# An antibody interface on RlpA, one mutant at a time

A tyrosine sits in a glycine-rich loop of the endolytic peptidoglycan transglycosylase RlpA from Hyphomicrobiales, offering an aromatic ring in a site otherwise rich in arginine. The binder here is an antibody Fv designed against that site.

Target sequence: MTQITHRAPAATLLLLALGLAACGSGPRQCGKASWYELTSRTASGEYANPEAMTAAHRSLPFGTKVEVQNLRNGRTAVVRINDRGPYGGGRVIDVTRAAADRLGFRRDGIAPVRIRALSGGELRGGSC

Starting Fv: VH: QITLKESGPTLVKPTQTLTLTCTFSGFSLSTFRVAVSWIRQPPGKALEWLASIYYDDDIDYNPSLKSRLTVTKDTSKNQVVLTMTNMDPVDTATYYCARISKQPFSYWGQGTLVTVSS VL: DIQMTQSPSSLSTSVGDRVTITCRASQDIDIALAWYQQKPGKAPKLLIYDASKLQSGVASRFSGSGSGTDFTFTISSLQPEDVATYFCQQDIDNPWTFGQGTKLEIK

Predicted starting complex, target first:
Amino acid sequence: MTQITHRAPAATLLLLALGLAACGSGPRQCGKASWYELTSRTASGEYANPEAMTAAHRSLPFGTKVEVQNLRNGRTAVVRINDRGPYGGGRVIDVTRAAADRLGFRRDGIAPVRIRALSGGELRGGSC
Amino acid sequence: QITLKESGPTLVKPTQTLTLTCTFSGFSLSTFRVAVSWIRQPPGKALEWLASIYYDDDIDYNPSLKSRLTVTKDTSKNQVVLTMTNMDPVDTATYYCARISKQPFSYWGQGTLVTVSS
Amino acid sequence: DIQMTQSPSSLSTSVGDRVTITCRASQDIDIALAWYQQKPGKAPKLLIYDASKLQSGVASRFSGSGSGTDFTFTISSLQPEDVATYFCQQDIDNPWTFGQGTKLEIK
Repeated sequence: MTQITHRAPAATLLLLALGLAACGSGPRQCGKASWYELTSRTASGEYANPEAMTAAHRSLPFGTKVEVQNLRNGRTAVVRINDRGPYGGGRVIDVTRAAADRLGFRRDGIAPVRIRALSGGELRGGSC
Repeated sequence: QITLKESGPTLVKPTQTLTLTCTFSGFSLSTFRVAVSWIRQPPGKALEWLASIYYDDDIDYNPSLKSRLTVTKDTSKNQVVLTMTNMDPVDTATYYCARISKQPFSYWGQGTLVTVSS
Repeated sequence: DIQMTQSPSSLSTSVGDRVTITCRASQDIDIALAWYQQKPGKAPKLLIYDASKLQSGVASRFSGSGSGTDFTFTISSLQPEDVATYFCQQDIDNPWTFGQGTKLEIK
């Protein structure tokens, strides 16, 4: 009779957990977020989709994943950069309607946020 | 064609309140990302940003002048109004309004010189 | 507040010469820098934004470069109509601030 009780994956689960804990400690920007529901061609060449989790940022490479935290309510969302802007007024990011709904500020139109790059690029400048 | 024009008094006495109006055409202040700003320039000196008012009713003021500044808008008249209290001779400057949208200050009014003197 | 320091404060050179003006920010502003031209009695005119992007309708002899704290504005071949004062401006943080300007003259 053969016993098949060996489990190999314990080290794999530990490495995955440590990898996730290490993400998100990079530099941050603080400022204001707004939202939009345009469907026009973005600066990346993609068409904007109000239902996607995407955003405009002034300088981050397209494809960069960004964590946005609404500082008023503590909610977070992850967006992918596919457009450029915003300009002026301490505004650091413009998100889609779907992201604004996730962050809980669509009705308000604007929210104080903290952002950090998770992958693809690094934030520079601004104060947080 | 986008235009902005500043109007108001050109001479103000110390301690008085200055009120300037920016009248613009060729765009709406209700359009996404649009803002109108007030900037001043003392004779022979650098530009100083005063305030910005945005399409979504947000307002930013220069912190060093915030207690003296009020900006309002009337989107139906295409106007933005700056009020600045307790004027002093050091506030003598050319006052501009300017538009922000996809670029920083890409359209400016011609400016109006405001002299503060007894 | 972010201080913007321009160099030189004035410059006199000949038509056809290359002109270089520098701007230093007191802290990292990423690429959030604009360059303006101002002629006497006129409003400023935007030439360059985001450090290096040429504004629509601006001549290609104007260019900008840099990121972080150190920025350069260049006129590749000076023309008579380029006599003006040139300002840099950061727009990353409130209050938005301008350099003191560089007066450009022709010998």

Antibody residues are marked HC for the heavy chain or LC for the light chain, and unmarked residues belong to the target. Numbering runs sequentially along each chain and follows no antibody scheme. Every structure and outcome reflects a computational prediction of the interface, not a laboratory measurement. Each mutant is built on and compared with the reference, meaning the best design so far, which is initially the starting Fv.

## The heavy chain's second loop and the strand at S34

HC Y55W gives higher predicted affinity. The tyrosine in this CDR-H2 position only grazes S34 and R91, whereas tryptophan rests against both, probably because its larger ring system reaches farther across the surface. HC P104 also comes into contact with Y87, the tyrosine of the glycine-rich loop. This mutant becomes the reference.

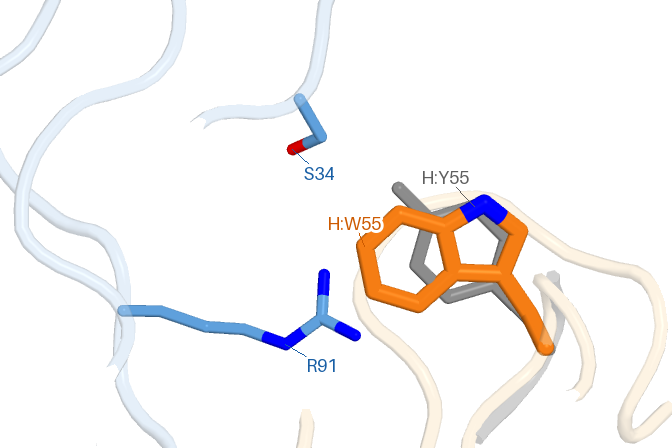
HC Y55W beside target S34 and R91, with the old side chain in gray, the new one in orange and the target residues in blue. Throughout, dashed lines are the polar contacts of just the one model drawn; some don't hold up in repeat predictions, and the text doesn't count them.

## The first loop of each chain

With LC D30Y, predicted affinity is much lower. The CDR-L1 aspartate hydrogen-bonds to S59 and lies against R124. The tyrosine mutant cannot be placed on the target with confidence, so there are no new contacts to interpret, though a bulky ring may simply not fit here. The reference keeps aspartate.

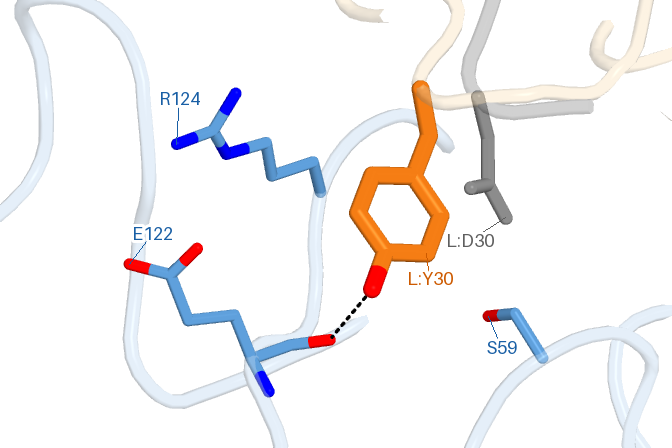
LC D30Y with target S59, E122 and R124.

HC F32R lowers predicted affinity and is set aside. Phenylalanine in CDR-H1 nestles against Y36, L38 and D94. Arginine keeps Y36 and reaches W35, but leaves L38 and makes no salt bridge with D94. An aromatic ring seems better suited to this partly hydrophobic patch. Elsewhere, HC R33 gains a salt bridge to D83 and HC Y54 a hydrogen bond to the G89 backbone, without making up the difference.

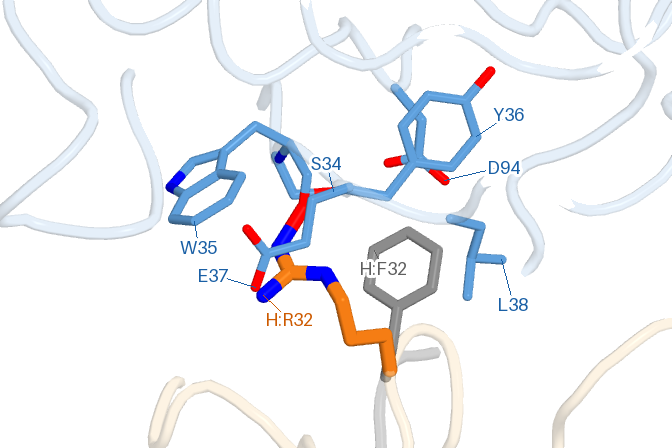
HC F32R among target W35, Y36, L38 and D94.

## The glycine-rich loop and R91

The double mutant HC W55E with LC W96N has higher predicted affinity and becomes the reference. Glutamate at HC 55 gives up S34 and R91 and finds no lasting partner. In CDR-L3, the tryptophan that lay across G88 and G89 becomes an asparagine that only brushes G89. Meanwhile HC R33 pairs with D83, and LC A32 meets R58. Both mutated positions lose contact, so their own interactions do not explain the gain, and this mutant alone cannot say which deserves the credit.

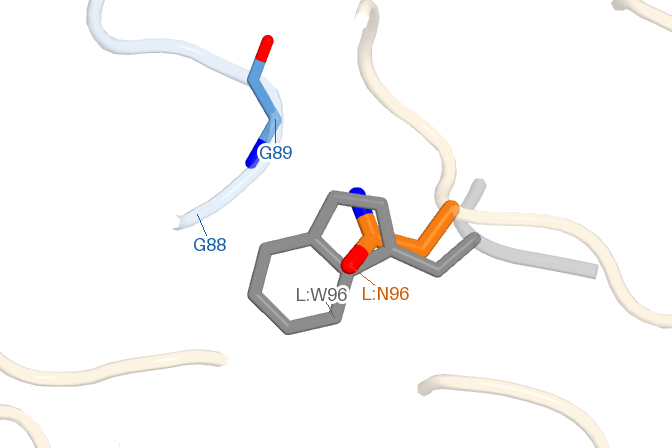
LC W96N next to target G88 and G89.

HC E55W raises predicted affinity. Tryptophan again covers S34 and R91, and LC N94 gains a hydrogen bond to the G89 backbone, while HC R33 lets go of D83. This is the new reference, carrying HC W55 and LC N96.

It differs from the HC Y55W mutant only by LC W96N, which now stands out as the helpful half of the preceding pair. Perhaps a smaller side chain lets CDR-L3 settle more comfortably against the glycines. A favorable double mutant can evidently hide an unfavorable mutation.

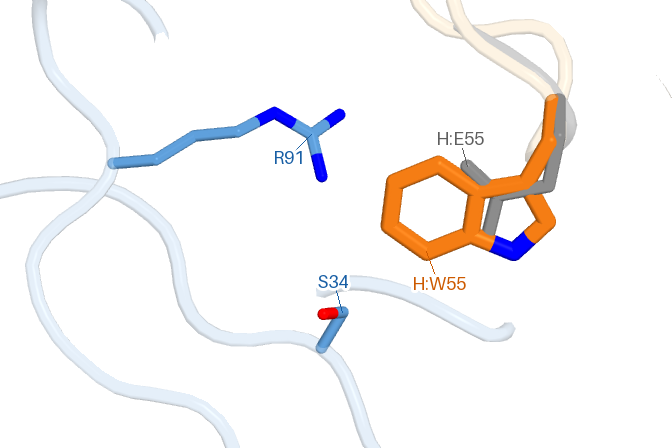
HC E55W beside target S34 and R91.

## The light chain at R58 and the target's tail

Combining LC A32W with LC I92Q makes predicted affinity much lower, and neither is kept. Tryptophan touches R58, as alanine does. Glutamine stays against G125 and hydrogen-bonds to the G126 backbone, but the main-chain hydrogen bond between LC 92 and G90 disappears.

The changes spread: HC I100 and HC P104 leave Y87, and LC D30 loses S59, although new contacts form, including HC K102 with Y87. A large ring in an alanine's space may be shifting the whole Fv, but the two mutations are not tested separately.

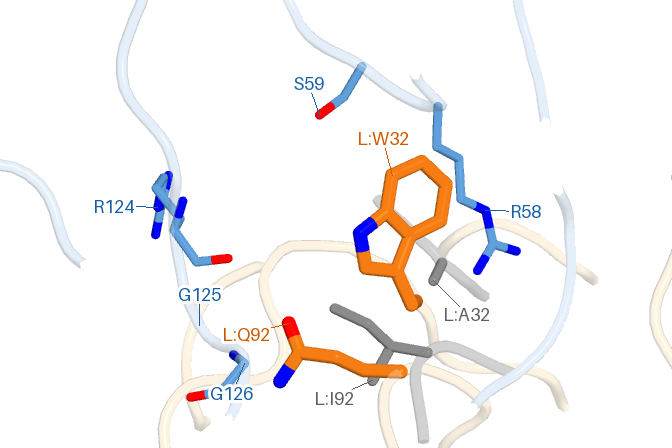
LC A32W and LC I92Q with target R58, S59, R124, G125 and G126.

## The heavy chain along the strands

Predicted affinity is lower for HC F32G with HC W55R, so the reference stands. Glycine has no side chain to offer Y36, L38 or D94, and arginine abandons S34 and R91 for a glancing touch on W35. HC D56 also loses its salt bridge to R91, and new contacts from HC R33 and HC Y54 do not compensate. Lost aromatic surface is a plausible cause, as is a positive charge placed near R91, but the cost cannot be divided between the mutations.

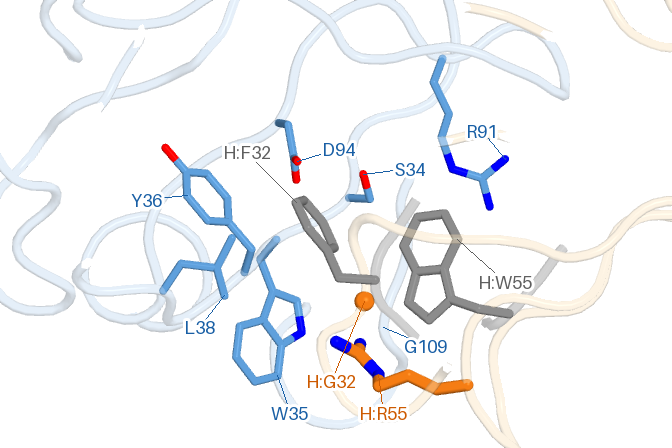
HC F32G and HC W55R with target S34, W35, Y36, L38, R91 and D94.

HC D58E leaves predicted affinity about the same. Aspartate forms salt bridges with K32 and R91 and sits against I110. The longer glutamate retains the K32 bridge and the I110 contact but drops R91, which suggests that this particular link to R91 is dispensable. With nothing gained, the reference keeps aspartate.

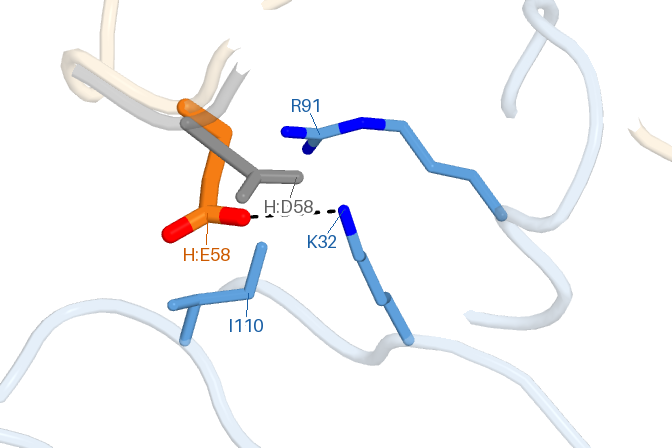
HC D58E near target K32, R91 and I110.

## The light chain's acids at R58 and R124

For LC D28Q together with LC D50W, predicted affinity is much lower, and the pair is dropped. Glutamine stays against R124 but trades a salt bridge for a hydrogen bond to its backbone. In CDR-L2, LC D50 both pairs with the charge of R58 and hydrogen-bonds to Y87; tryptophan does neither, leaning instead on R84 and Y87. LC Y49 also loses Y87, and LC I92 its backbone bond to G90. Each mutation removes an acid facing an arginine, so weaker charge complementarity is a likely explanation, possibly compounded by bulk.

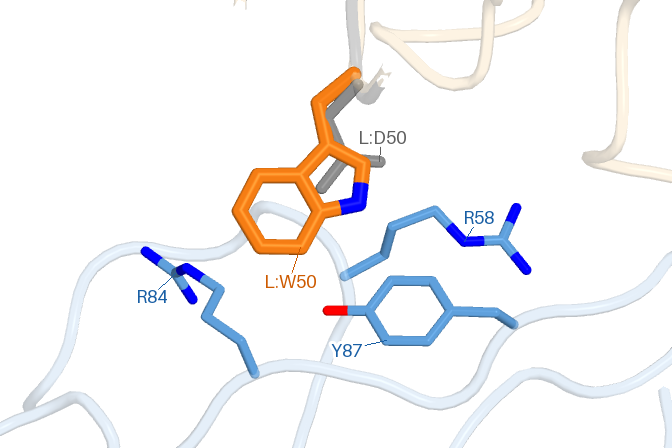
LC D50W with target R58, R84 and Y87.

## Around Y36 and Y87

Pairing HC F32Y with LC I92R brings no clear change in predicted affinity. Tyrosine preserves the ring's contacts with Y36, L38 and D94 and adds a hydrogen bond to D94. Arginine at LC 92 keeps the backbone bond to G90 but no longer lies along G125 and G126. HC R33 loses its links to R84 and D94, and LC A32 parts from R58. Gains and losses may cancel, or both mutations may be nearly neutral. The reference is unchanged.

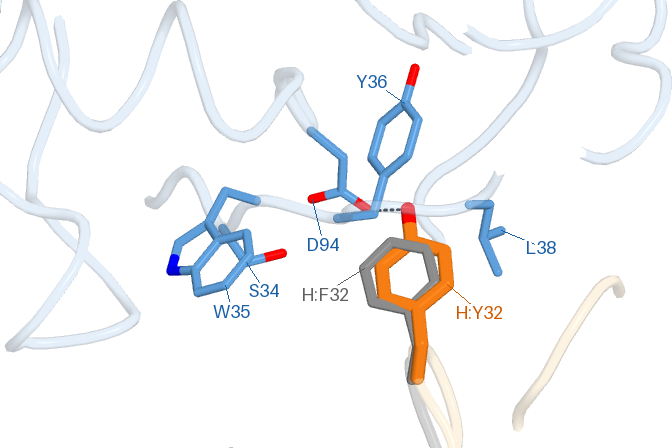
HC F32Y among target Y36, L38 and D94.

HC P104G has lower predicted affinity and is not carried forward. The CDR-H3 proline lies against Y87, while glycine makes no stable contact. HC I100 and LC Y49 also come away from Y87, though HC K102 moves in. Proline supplies a nonpolar ring and restricts the backbone, so the mutation probably costs both direct contact and some of the loop's organization.

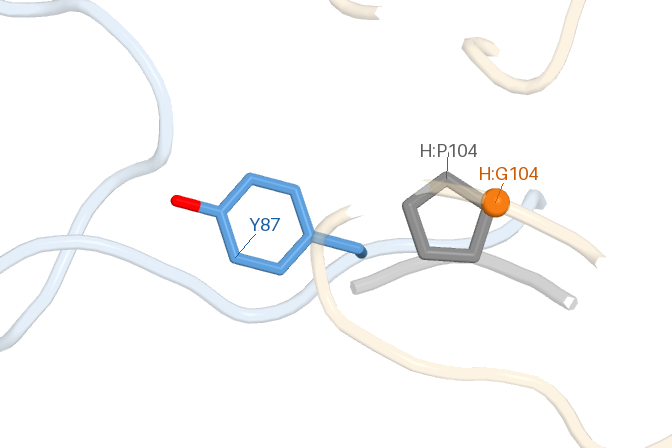
HC P104G beside target Y87.

With HC I100V and LC D30E, predicted affinity is much lower, and the reference keeps both original residues. Valine still touches Y87. Glutamate retains the contacts with S59 and R124 and even adds hydrogen bonds to Q29 and the R124 backbone. These local contacts do not explain the drop. The losses lie elsewhere, as HC P104 and LC Y49 separate from Y87 and LC D50 sits less closely against R58. Two conservative mutations may together be enough to disturb the fit around Y87.

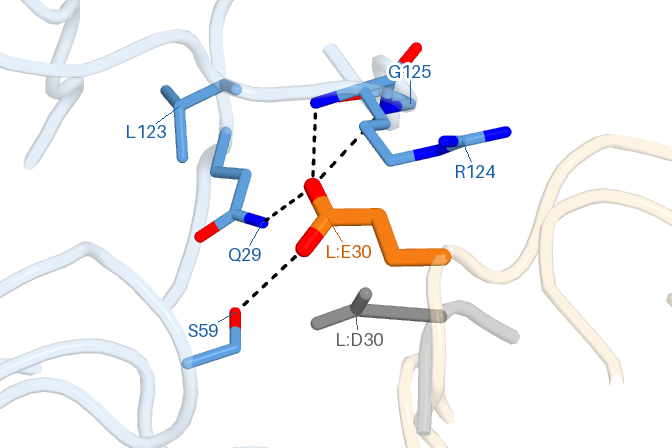
LC D30E with target Q29, S59 and R124.

The mutant carrying HC W55L and LC Y49M shows lower predicted affinity and is set aside. Methionine at the framework position LC 49 still reaches Y87, but leucine holds neither S34 nor R91. Nearby, HC D56 loses R91, HC F32 exchanges D94 for E37, and HC R33 turns from R84 to Y36. This fits a preference for a broad ring at HC 55, although a cost from the methionine cannot be excluded.

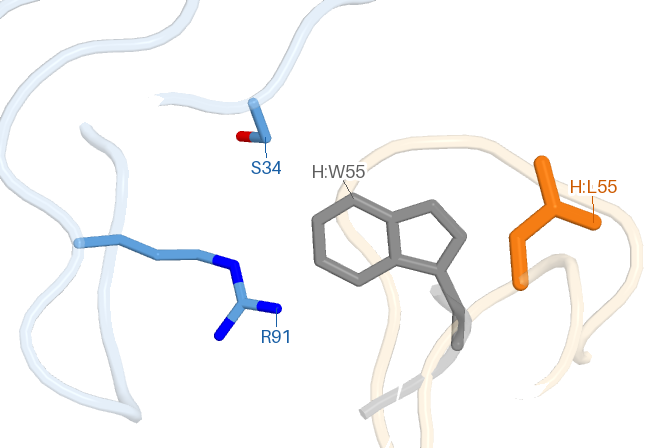
HC W55L beside target S34 and R91.

## Contacts with G126, D94 and S59

Predicted affinity is essentially unchanged by LC I92L, so isoleucine stays. Leucine preserves the backbone hydrogen bond to G90 and the contact with G125, giving up only G126. A main-chain bond does not require a particular side chain, which may be why the different branching is tolerated.

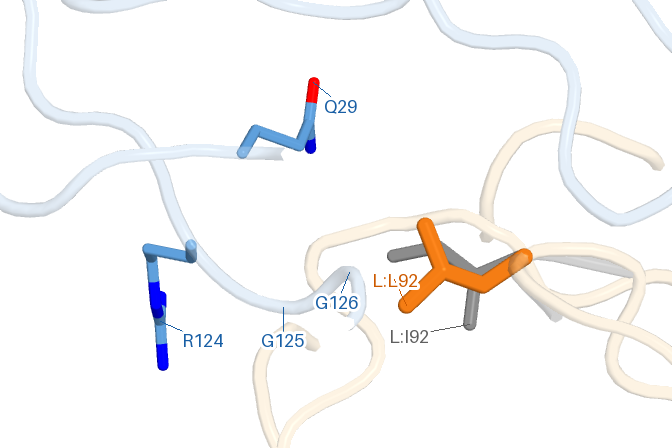
LC I92L near target R124, G125 and G126.

HC R33S leaves predicted affinity roughly level and is not adopted. Arginine forms a salt bridge with D94 and a hydrogen bond to the R84 backbone, whereas serine has no persistent contact. LC A32 also loses R58. The contacts alone would suggest a penalty; possibly the arginine's interactions only just repay the cost of desolvating and immobilizing it.

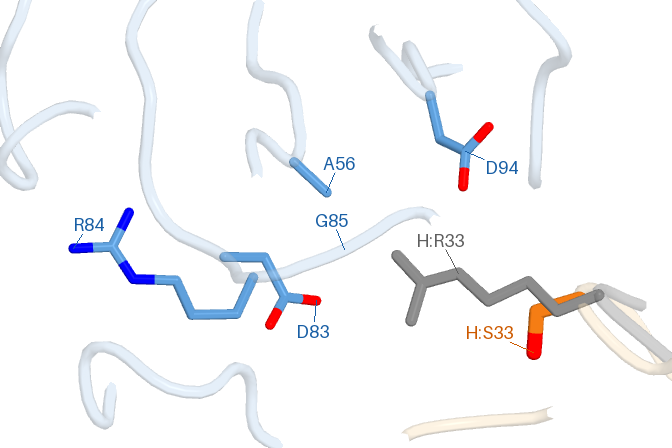
HC R33S with target D83, R84, G85 and D94.

For LC D30S, predicted affinity is similar to that of the reference, which stays in place. Serine remains against R124 but loses the hydrogen bond to S59, and LC A32 and LC D50 ease away from R58. Neither that hydrogen bond nor the negative charge at LC 30 appears essential. Size is the more consistent explanation, since serine is tolerated while the mutants containing tyrosine or glutamate fare badly, the latter alongside another mutation.

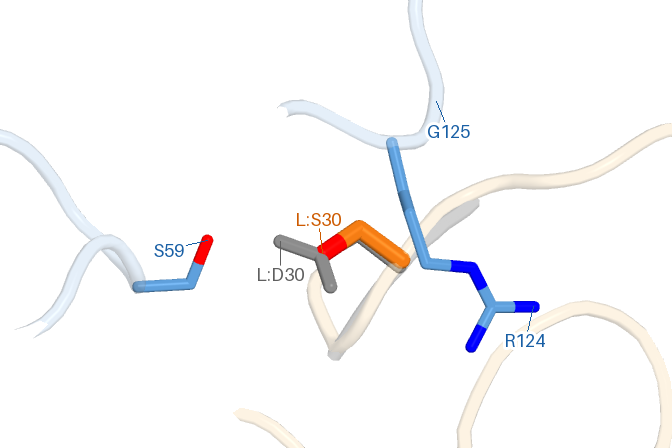
LC D30S with target S59, R124 and G125.

## The interface as a whole

The best design is the reference established by HC E55W. It differs from the starting Fv by HC Y55W and LC W96N, and its predicted affinity is much higher, with a confidently modelled interface.

Final Fv: VH: QITLKESGPTLVKPTQTLTLTCTFSGFSLSTFRVAVSWIRQPPGKALEWLASIYWDDDIDYNPSLKSRLTVTKDTSKNQVVLTMTNMDPVDTATYYCARISKQPFSYWGQGTLVTVSS VL: DIQMTQSPSSLSTSVGDRVTITCRASQDIDIALAWYQQKPGKAPKLLIYDASKLQSGVASRFSGSGSGTDFTFTISSLQPEDVATYFCQQDIDNPNTFGQGTKLEIK

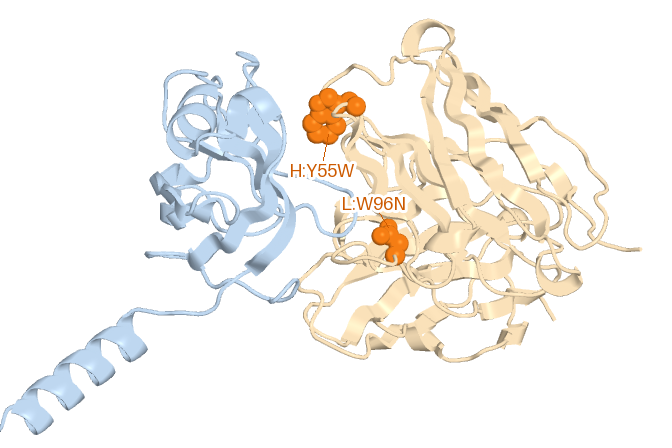
The whole final complex, with the target in pale blue, the binder in pale orange and the side chains that differ from the start as orange spheres.

On the heavy chain, the predictions favor aromatic side chains: tryptophan at HC 55 against S34 and R91, and phenylalanine, or perhaps tyrosine, at HC 32 against Y36 and L38. Around Y87 they favor proline at HC 104, accompanied by HC I100 and LC Y49. Beside G88 and G89, they prefer the smaller asparagine to tryptophan at LC 96.

The favored design also meets the target's positive charges with acids: HC D56, HC D58 and HC D60 at K32 and R91, LC D50 and LC D91 at R58, and LC D28 at R124. Not every contact carries weight, however, as HC R33S, HC D58E, LC D30S and LC I92L each make little predicted difference.

The predictions argue against a bulky residue at LC 30, arginine at HC 32, glutamate at HC 55 and glycine at HC 104. With less certainty, because the evidence comes from double mutants, they also discourage enlarging LC A32 or replacing the acids at LC 28 and LC 50. More generally, they favor leaving the contacts around Y87 undisturbed, even when a mutation offers new hydrogen bonds elsewhere.